Student: The target is a dockerin domain-containing protein: MIKKILLCTYFSLVLAQVDTTITVDASDYNEWIYFSLRDAEVVYIEDPYSSYDWDIAFQRKHIKTNSGLSGMGMGAASVDSSMTWIDEWNNINSNLFNHEWIEDSVLNDFYDLTTHTFGPGIKNSALNSWGWFDDEYQLNVNHYVLHVLTSDGQNIVKFWPFSYYNNNGQGGFITFRYSSDFSINSCEYDIGDVSMDGNVNVTDVVSIINYILNNVDYNDCQLQIADYSQDGIINITDIIGIINIIIN

The starting minibinder is: MTIKERIESALEKGADAVYAELESFVKGGASEEELKEFLASLGSLADEGNERAKRAFDRVVDKAEEMM

In silico complex, binder last:
Amino acid sequence: MIKKILLCTYFSLVLAQVDTTITVDASDYNEWIYFSLRDAEVVYIEDPYSSYDWDIAFQRKHIKTNSGLSGMGMGAASVDSSMTWIDEWNNINSNLFNHEWIEDSVLNDFYDLTTHTFGPGIKNSALNSWGWFDDEYQLNVNHYVLHVLTSDGQNIVKFWPFSYYNNNGQGGFITFRYSSDFSINSCEYDIGDVSMDGNVNVTDVVSIINYILNNVDYNDCQLQIADYSQDGIINITDIIGIINIIIN
Amino acid sequence: MTIKERIESALEKGADAVYAELESFVKGGASEEELKEFLASLGSLADEGNERAKRAFDRVVDKAEEMM
């Protein structure tokens, strides 16, 4: 009973994110549909390259971020193809996750309706892996763990595109779920200071040991600063690192 | 038979026959010009109001982009 309560409390802290599900009509071959993750809506952007008002955009199956060649934003995306959102949506803390951030660049798989050729376009290669087309010309979703960094560089968003077809079977209607804590409080304590008293000392090491043993609960800030190794897991490796901070 | 005529014949049988024609072109070592003509012909039929052609065109393009 006590261990189950502590585990539920831990997962409750991880589950304090806000989920949004939206469908965008990205079926046009020429137009990008720009989306604000913070405002949870499609936005009209007169000059996408120079605007921070969009975070991701969609055209057919292609997805881009406000980064690199797509825009002056500080965005990016990452993929971890070793994991799926089917298993991990409620388990991953995106602020503690190790991201290999990719900015938008040129790829050569864009169809041109005028010339009927395939040529260059700008999109995010990390997001390109969200689906694949089978021998029946049907998109299948990979469900990989995908993240998007917002245009201001401040928020890491879980991103899960999971449908490409509308109710009539027409492609280019991307339905996706995303999750972010746009209201997340900043954690202003030094790494290892889980007592939140401005000092890193043996009391903090004892506290982290008690957390590992499921004897105490941590909030999101404490989870962040206890993870010395920044691998999303709090274990003996983090304790050793924090001990080194104390000794040196 | 022209590429367009082959597509028109396949469309009478259904979208699966159009996909089979494309697969035959690819397996037969179709040039870029032959693939372009296939897509242009299918797209032209879609623009003329052929609903089977429109549906097949979108599906074909989506998969062809992945193969690039």

Tutor: All structures and binding changes here are computed predictions, unconfirmed by measurement.

Student: What does L39→F do in the binder's third helix?

Tutor: This variant is predicted to bind more tightly and becomes the reference, the design we build on and compare against. Both side chains rest against the target's Y111 and F118, and the larger ring may fill that aromatic patch better. Elsewhere, binder K63 gains a hydrogen bond to the backbone of target F133, while binder D62 loses its backbone hydrogen bond to target K61.

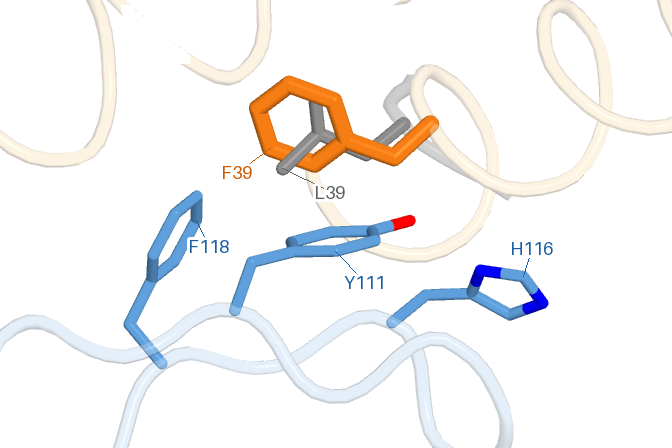
L39→F, with the old side chain gray, the new one orange, and target Y111, H116 and F118 blue. Throughout, dashed lines are the polar contacts of just the one model drawn; only those that persist from model to model count as bonds in the text.

Student: With F39 kept, what about D62→N in the fourth helix?

Tutor: The model makes it far less likely to bind. Aspartate forms a salt bridge with target R60, hydrogen-bonds to Y164 and lies against F133. With asparagine, the binder has no reliable placement. The two side chains are similar in size, so the missing negative charge is the likely cause.

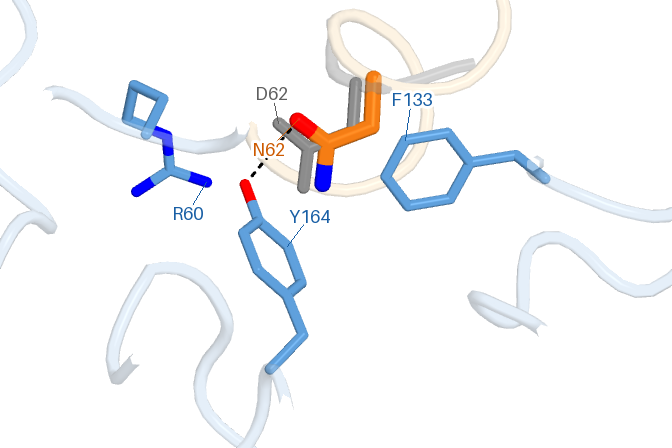
D62→N beside target R60, F133 and Y164.

Student: And E65→K, a turn further along?

Tutor: That is also much less likely to bind, by the model. Glutamate hydrogen-bonds to the target's H62 and Y111 backbone and touches D109 and F118. The lysine variant cannot be positioned with confidence. A long, positive side chain may be unwelcome so near target K61.

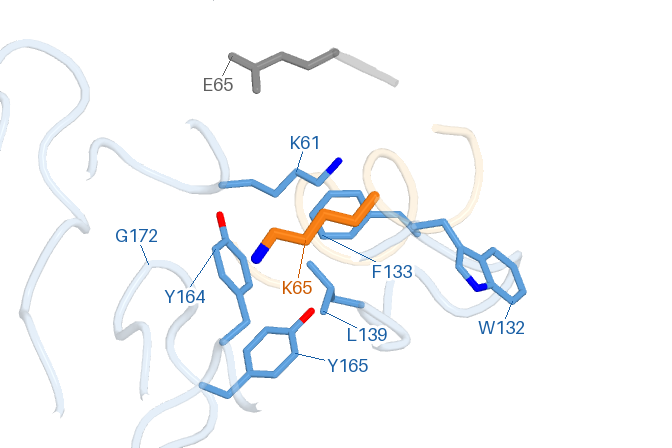
E65→K laid onto the reference pose, with target residues including K61, W132, F133 and Y164.

Student: How does A64→I fare in the same helix?

Tutor: Predicted binding is far weaker. Both residues touch target F118. Binder V60 gains contact with target Y137, but binder R59 loses its hydrogen bond to that residue's backbone and its contact with target Y165. The branched side chain may be too bulky, nudging the helix out of place.

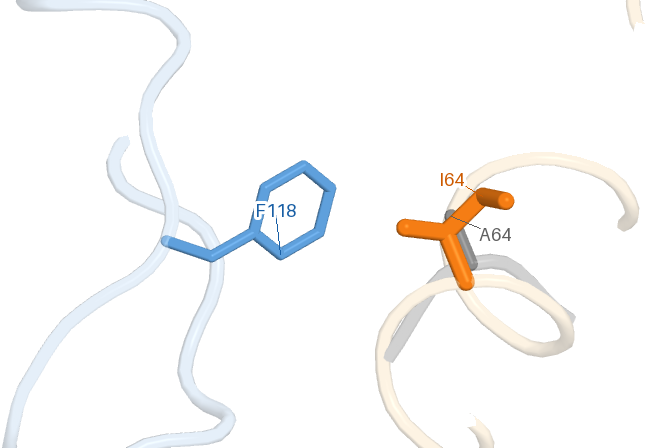
A64→I next to target F118.

Student: What happens with E23→D in the second helix?

Tutor: It is about as likely to bind, by the model, so the reference stays. The shorter acid still hydrogen-bonds to target Y137, which suggests that either length can reach.

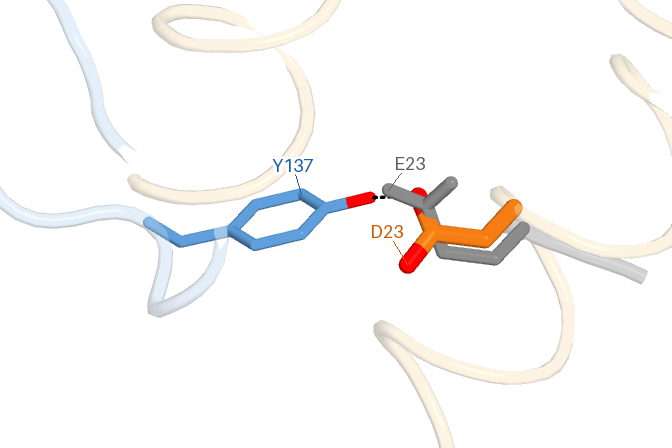
E23→D with target Y137.

Student: And F57→Y in the fourth helix?

Tutor: Predicted binding is essentially unchanged, and F57 stays. Phenylalanine nestles against target Y29, Y111 and L113. Tyrosine gives up Y29 but adds a hydrogen bond to Y111, while binder K36 picks up contact with target H116. These changes may offset each other.

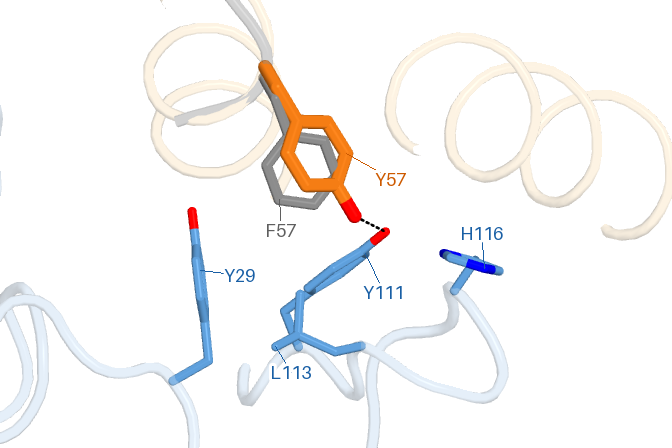
F57→Y among target Y29, Y111, L113 and H116.

Student: What if that helix takes V60→A, V61→M, A64→L and E66→D together?

Tutor: By the model, binding becomes far less likely. In the reference, binder V60 grazes target Y137, V61 meets target Y29 and Y111, and A64 meets target F118. Binder E66 lies against target W132 and F133, hydrogen-bonding to the latter's backbone. The variant has no dependable bound arrangement. Crowding at position 64 would echo the isoleucine result, but no single substitution can be blamed.

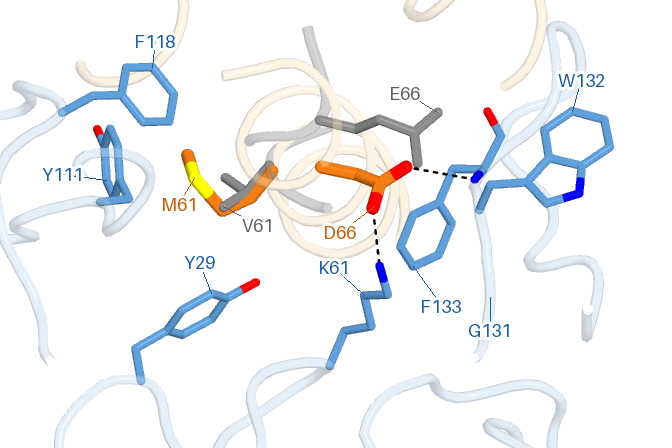
E66→D and V61→M, with target residues including Y29, Y111, W132 and F133.

Student: What about R55→K, earlier in that helix?

Tutor: There is little change in predicted binding, and the reference stands. Arginine hydrogen-bonds to the backbone of target N168, whereas lysine only brushes N168 and G169. That bond appears to contribute little.

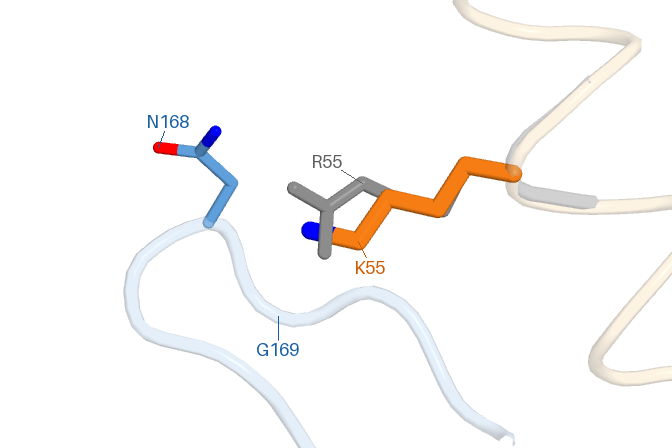
R55→K near target N168 and G169.

Student: How does the binder respond to E65→D?

Tutor: It is predicted to bind about equally well, so E65 remains. Aspartate loses the hydrogen bonds to target H62 and the Y111 backbone and sits near the like charge of D109, but forms a salt bridge with target K61. Binder D62 regains its backbone bond to that lysine, while binder F39 loses touch with target F118, and binder K63 and E66 lose their bonds to the target F133 backbone. Set beside E65→K, this suggests that charge matters more here than exact reach.

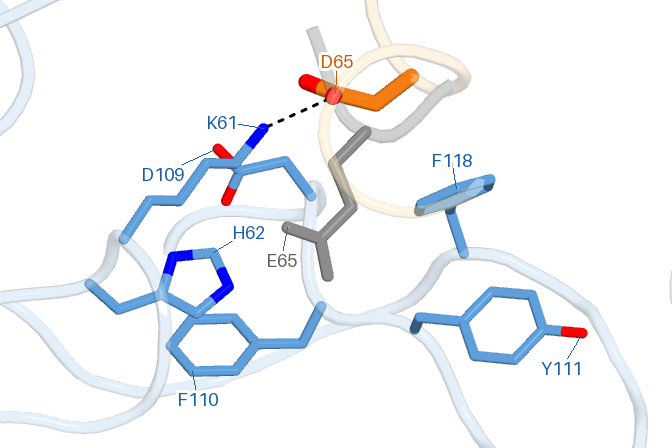
E65→D with target residues including K61, H62, D109 and Y111.

Student: And D58→A, also in the fourth helix?

Tutor: This variant is much less likely to bind, according to the model. Aspartate hydrogen-bonds to target Y29, which alanine's methyl group cannot do, and no trustworthy placement emerges. The acid may help anchor the helix beside the target's positive R60.

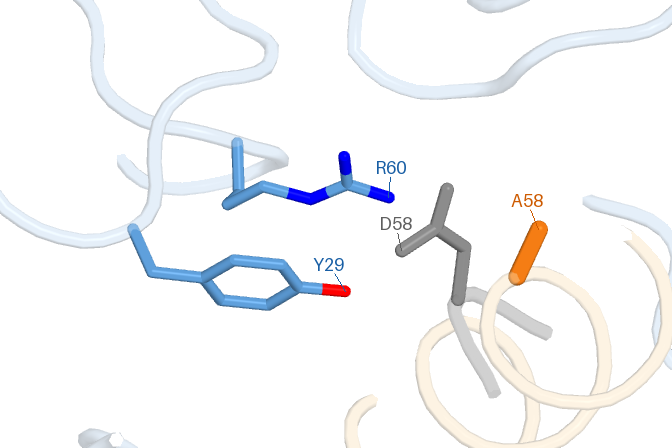
D58→A laid onto the reference pose, with target Y29 and R60.

Student: What does K63→M do in that helix?

Tutor: It is predicted to bind far more weakly. Lysine lies along target F133 and Y137, hydrogen-bonds to the F133 and D134 backbones, and forms a salt bridge with D135. Methionine keeps only the contact with the rings, so the loss of the charged tip probably explains the drop.

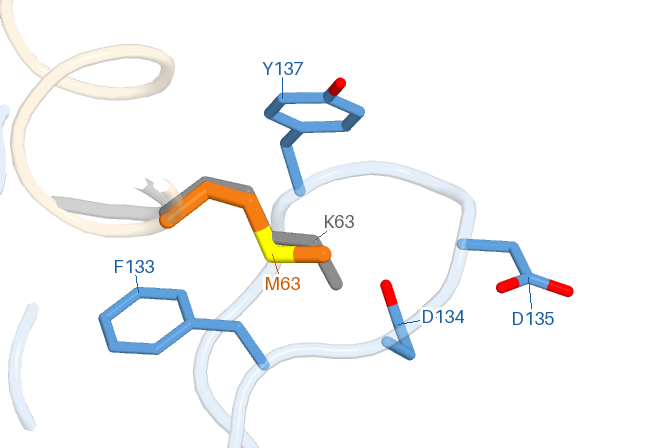
K63→M with target F133, D134, D135 and Y137.

Student: What about A20→S in the second helix?

Tutor: The modelled likelihood of binding hardly moves, and A20 stays. Neither residue makes lasting contact with the target. Binder R55 loses its hydrogen bond to the target N168 backbone, again at no evident cost.

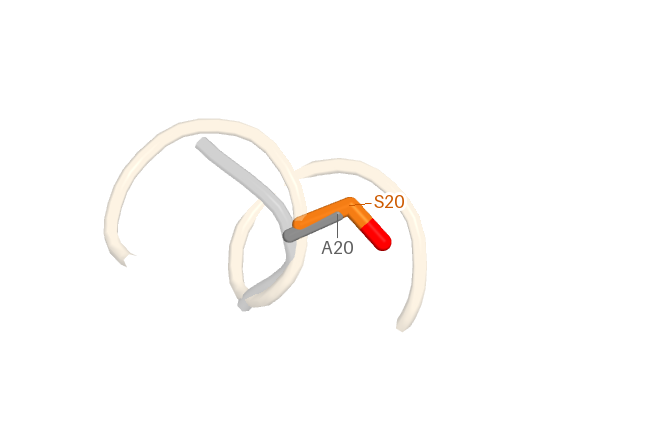
A20→S, with no target residue close enough to draw.

Student: And its neighbour, Y19→L?

Tutor: Weaker binding is predicted. Leucine still touches target Y137, as tyrosine does, but binder R59 rearranges. It loses hydrogen bonds to target Q138 and the Y137 backbone, along with its Y165 contact, and bonds to the E136 backbone instead. The broad tyrosine ring may support this corner of the interface better.

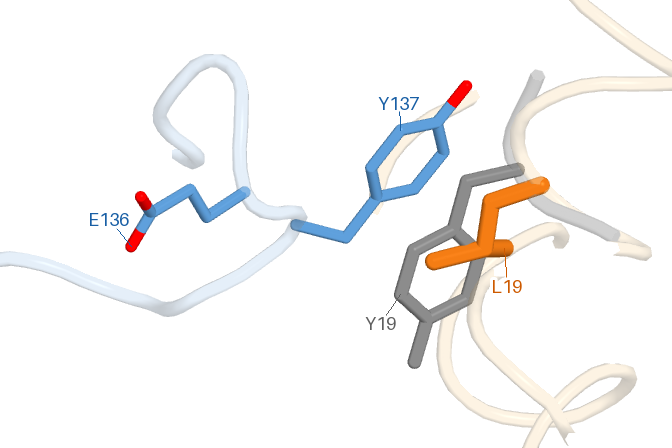
Y19→L beside target E136 and Y137.

Student: How does the binder fare with K63→I?

Tutor: It is predicted to bind more weakly than the reference. Isoleucine stays against target F133 and Y137 but cannot supply lysine's hydrogen bonds to the target backbone or its salt bridge with D135. The contacts do not explain why it costs less than methionine.

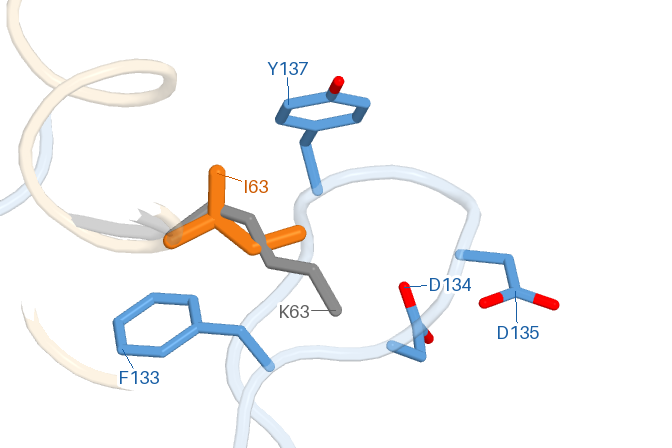
K63→I with target F133, D134, D135 and Y137.

Student: What about F25→R in the second helix?

Tutor: By the model, it is neither more nor less likely to bind, so F25 stays. The chemical change is large, but neither side chain steadily meets the target. Binder D62 gains a backbone hydrogen bond to target K61, and binder R55 loses its bond to target N168.

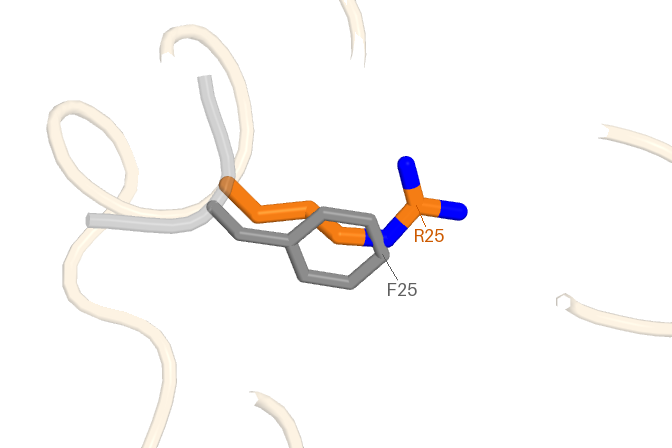
F25→R, with no target residue near enough to show.

Student: And V61→I in the fourth helix?

Tutor: Tighter binding is predicted, making this the new reference, with F39 and I61. Isoleucine keeps valine's contacts with target Y29 and Y111 and also reaches F118. Its extra carbon plausibly fills a little more space among those rings.

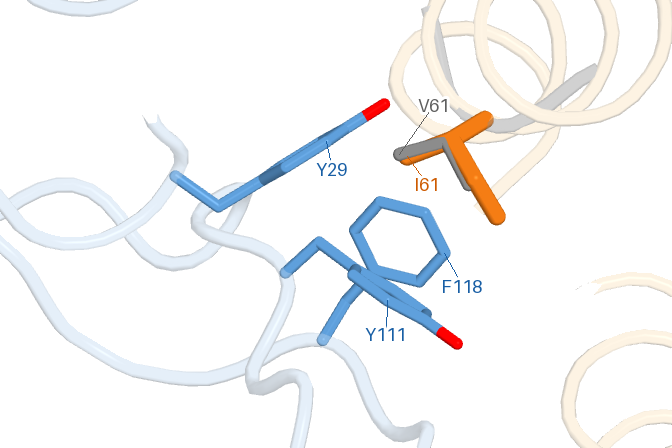
V61→I among target Y29, Y111 and F118.

Student: On that reference, what does K63→L do?

Tutor: The variant is predicted to bind much more weakly. Leucine touches target F133 and Y137 but lacks lysine's bond to the F133 backbone and its salt bridge with D135. Binder L22 also loses contact with target Y137, and binder R59 with target Q138 and Y165. As with methionine and isoleucine, hydrophobic contact alone seems insufficient.

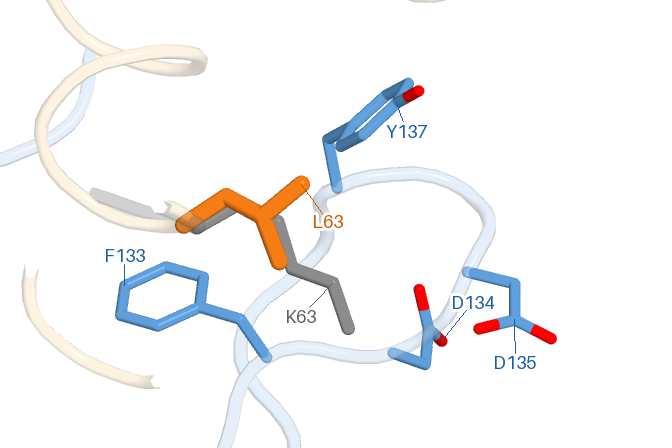
K63→L with target F133, D134, D135 and Y137.

Student: What about combining D16→K, G43→S, A56→L and I61→V in the binder?

Tutor: This variant is predicted to bind more tightly and becomes the reference. Positions 16 and 56, in the second and fourth helices, have no lasting target contact before or after. In the third helix, S43 just brushes target H116, where glycine makes no steady contact. Returning to V61 gives up target F118 but keeps Y29 and Y111.

Elsewhere, binder Y19 gains contact with target E136 and a backbone hydrogen bond to Y137, and binder E65 forms a salt bridge with target K61. Binder R59 loses its bonds to the target Y137 and G169 backbones and its Y165 contact. A subtle resettling of the helices may be responsible, but no substitution can take the credit alone.

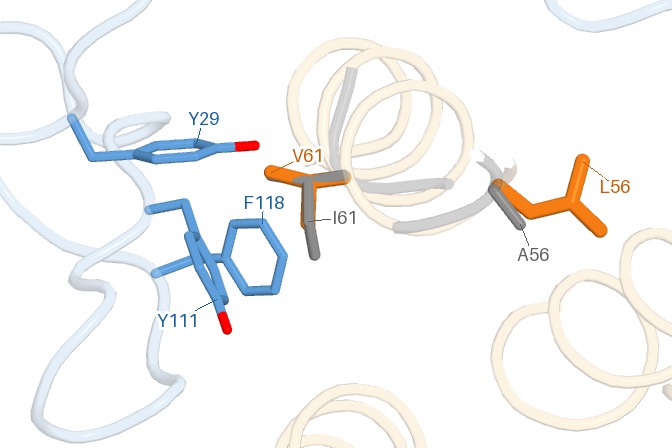
I61→V and A56→L, with target Y29, Y111 and F118.

Student: Which design comes out best overall?

Tutor: That one, which is predicted to bind far more tightly than the start. It carries D16→K, L39→F, G43→S and A56→L: MTIKERIESALEKGAKAVYAELESFVKGGASEEELKEFFASLSSLADEGNERAKRLFDRVVDKAEEMM

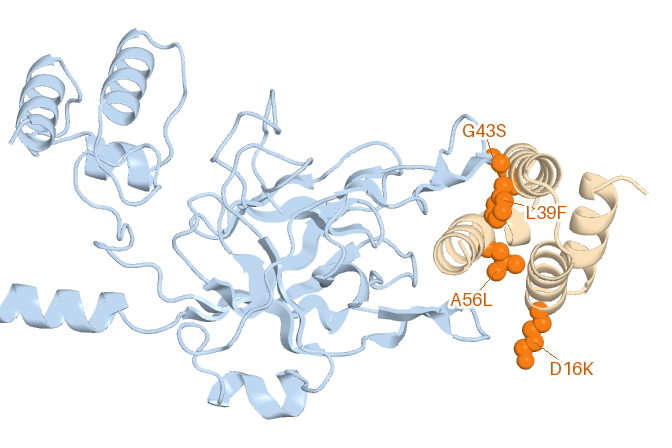
The whole final complex, with the target pale blue, the binder pale orange, and side chains that differ from the start as orange spheres.

Student: So what does this target want from a binder?

Tutor: The predictions favor a fourth helix with well-placed charges. In the final design, binder D58 and D62 pair with target R60 and hydrogen-bond to target Y29 and Y164, respectively. Binder position 65 suits either acid, near target K61. Position 63 favors lysine, which can both lie along target F133 and Y137 and hydrogen-bond to the target backbone.

Around these, the predictions favor hydrophobic side chains against the target's Y29, Y111, L113 and F118: phenylalanine at binder position 39, phenylalanine or tyrosine at 57, and a small alanine at 64. At 61, isoleucine beats valine as a lone substitution, although the best design has valine. Beside target Y137, they favor tyrosine at binder position 19 and accept either acid at 23.

They argue against removing the binder's charge at 58 or 62, reversing it at 65, replacing K63 with a hydrophobic residue, trading the Y19 ring for leucine, or adding bulk at 64.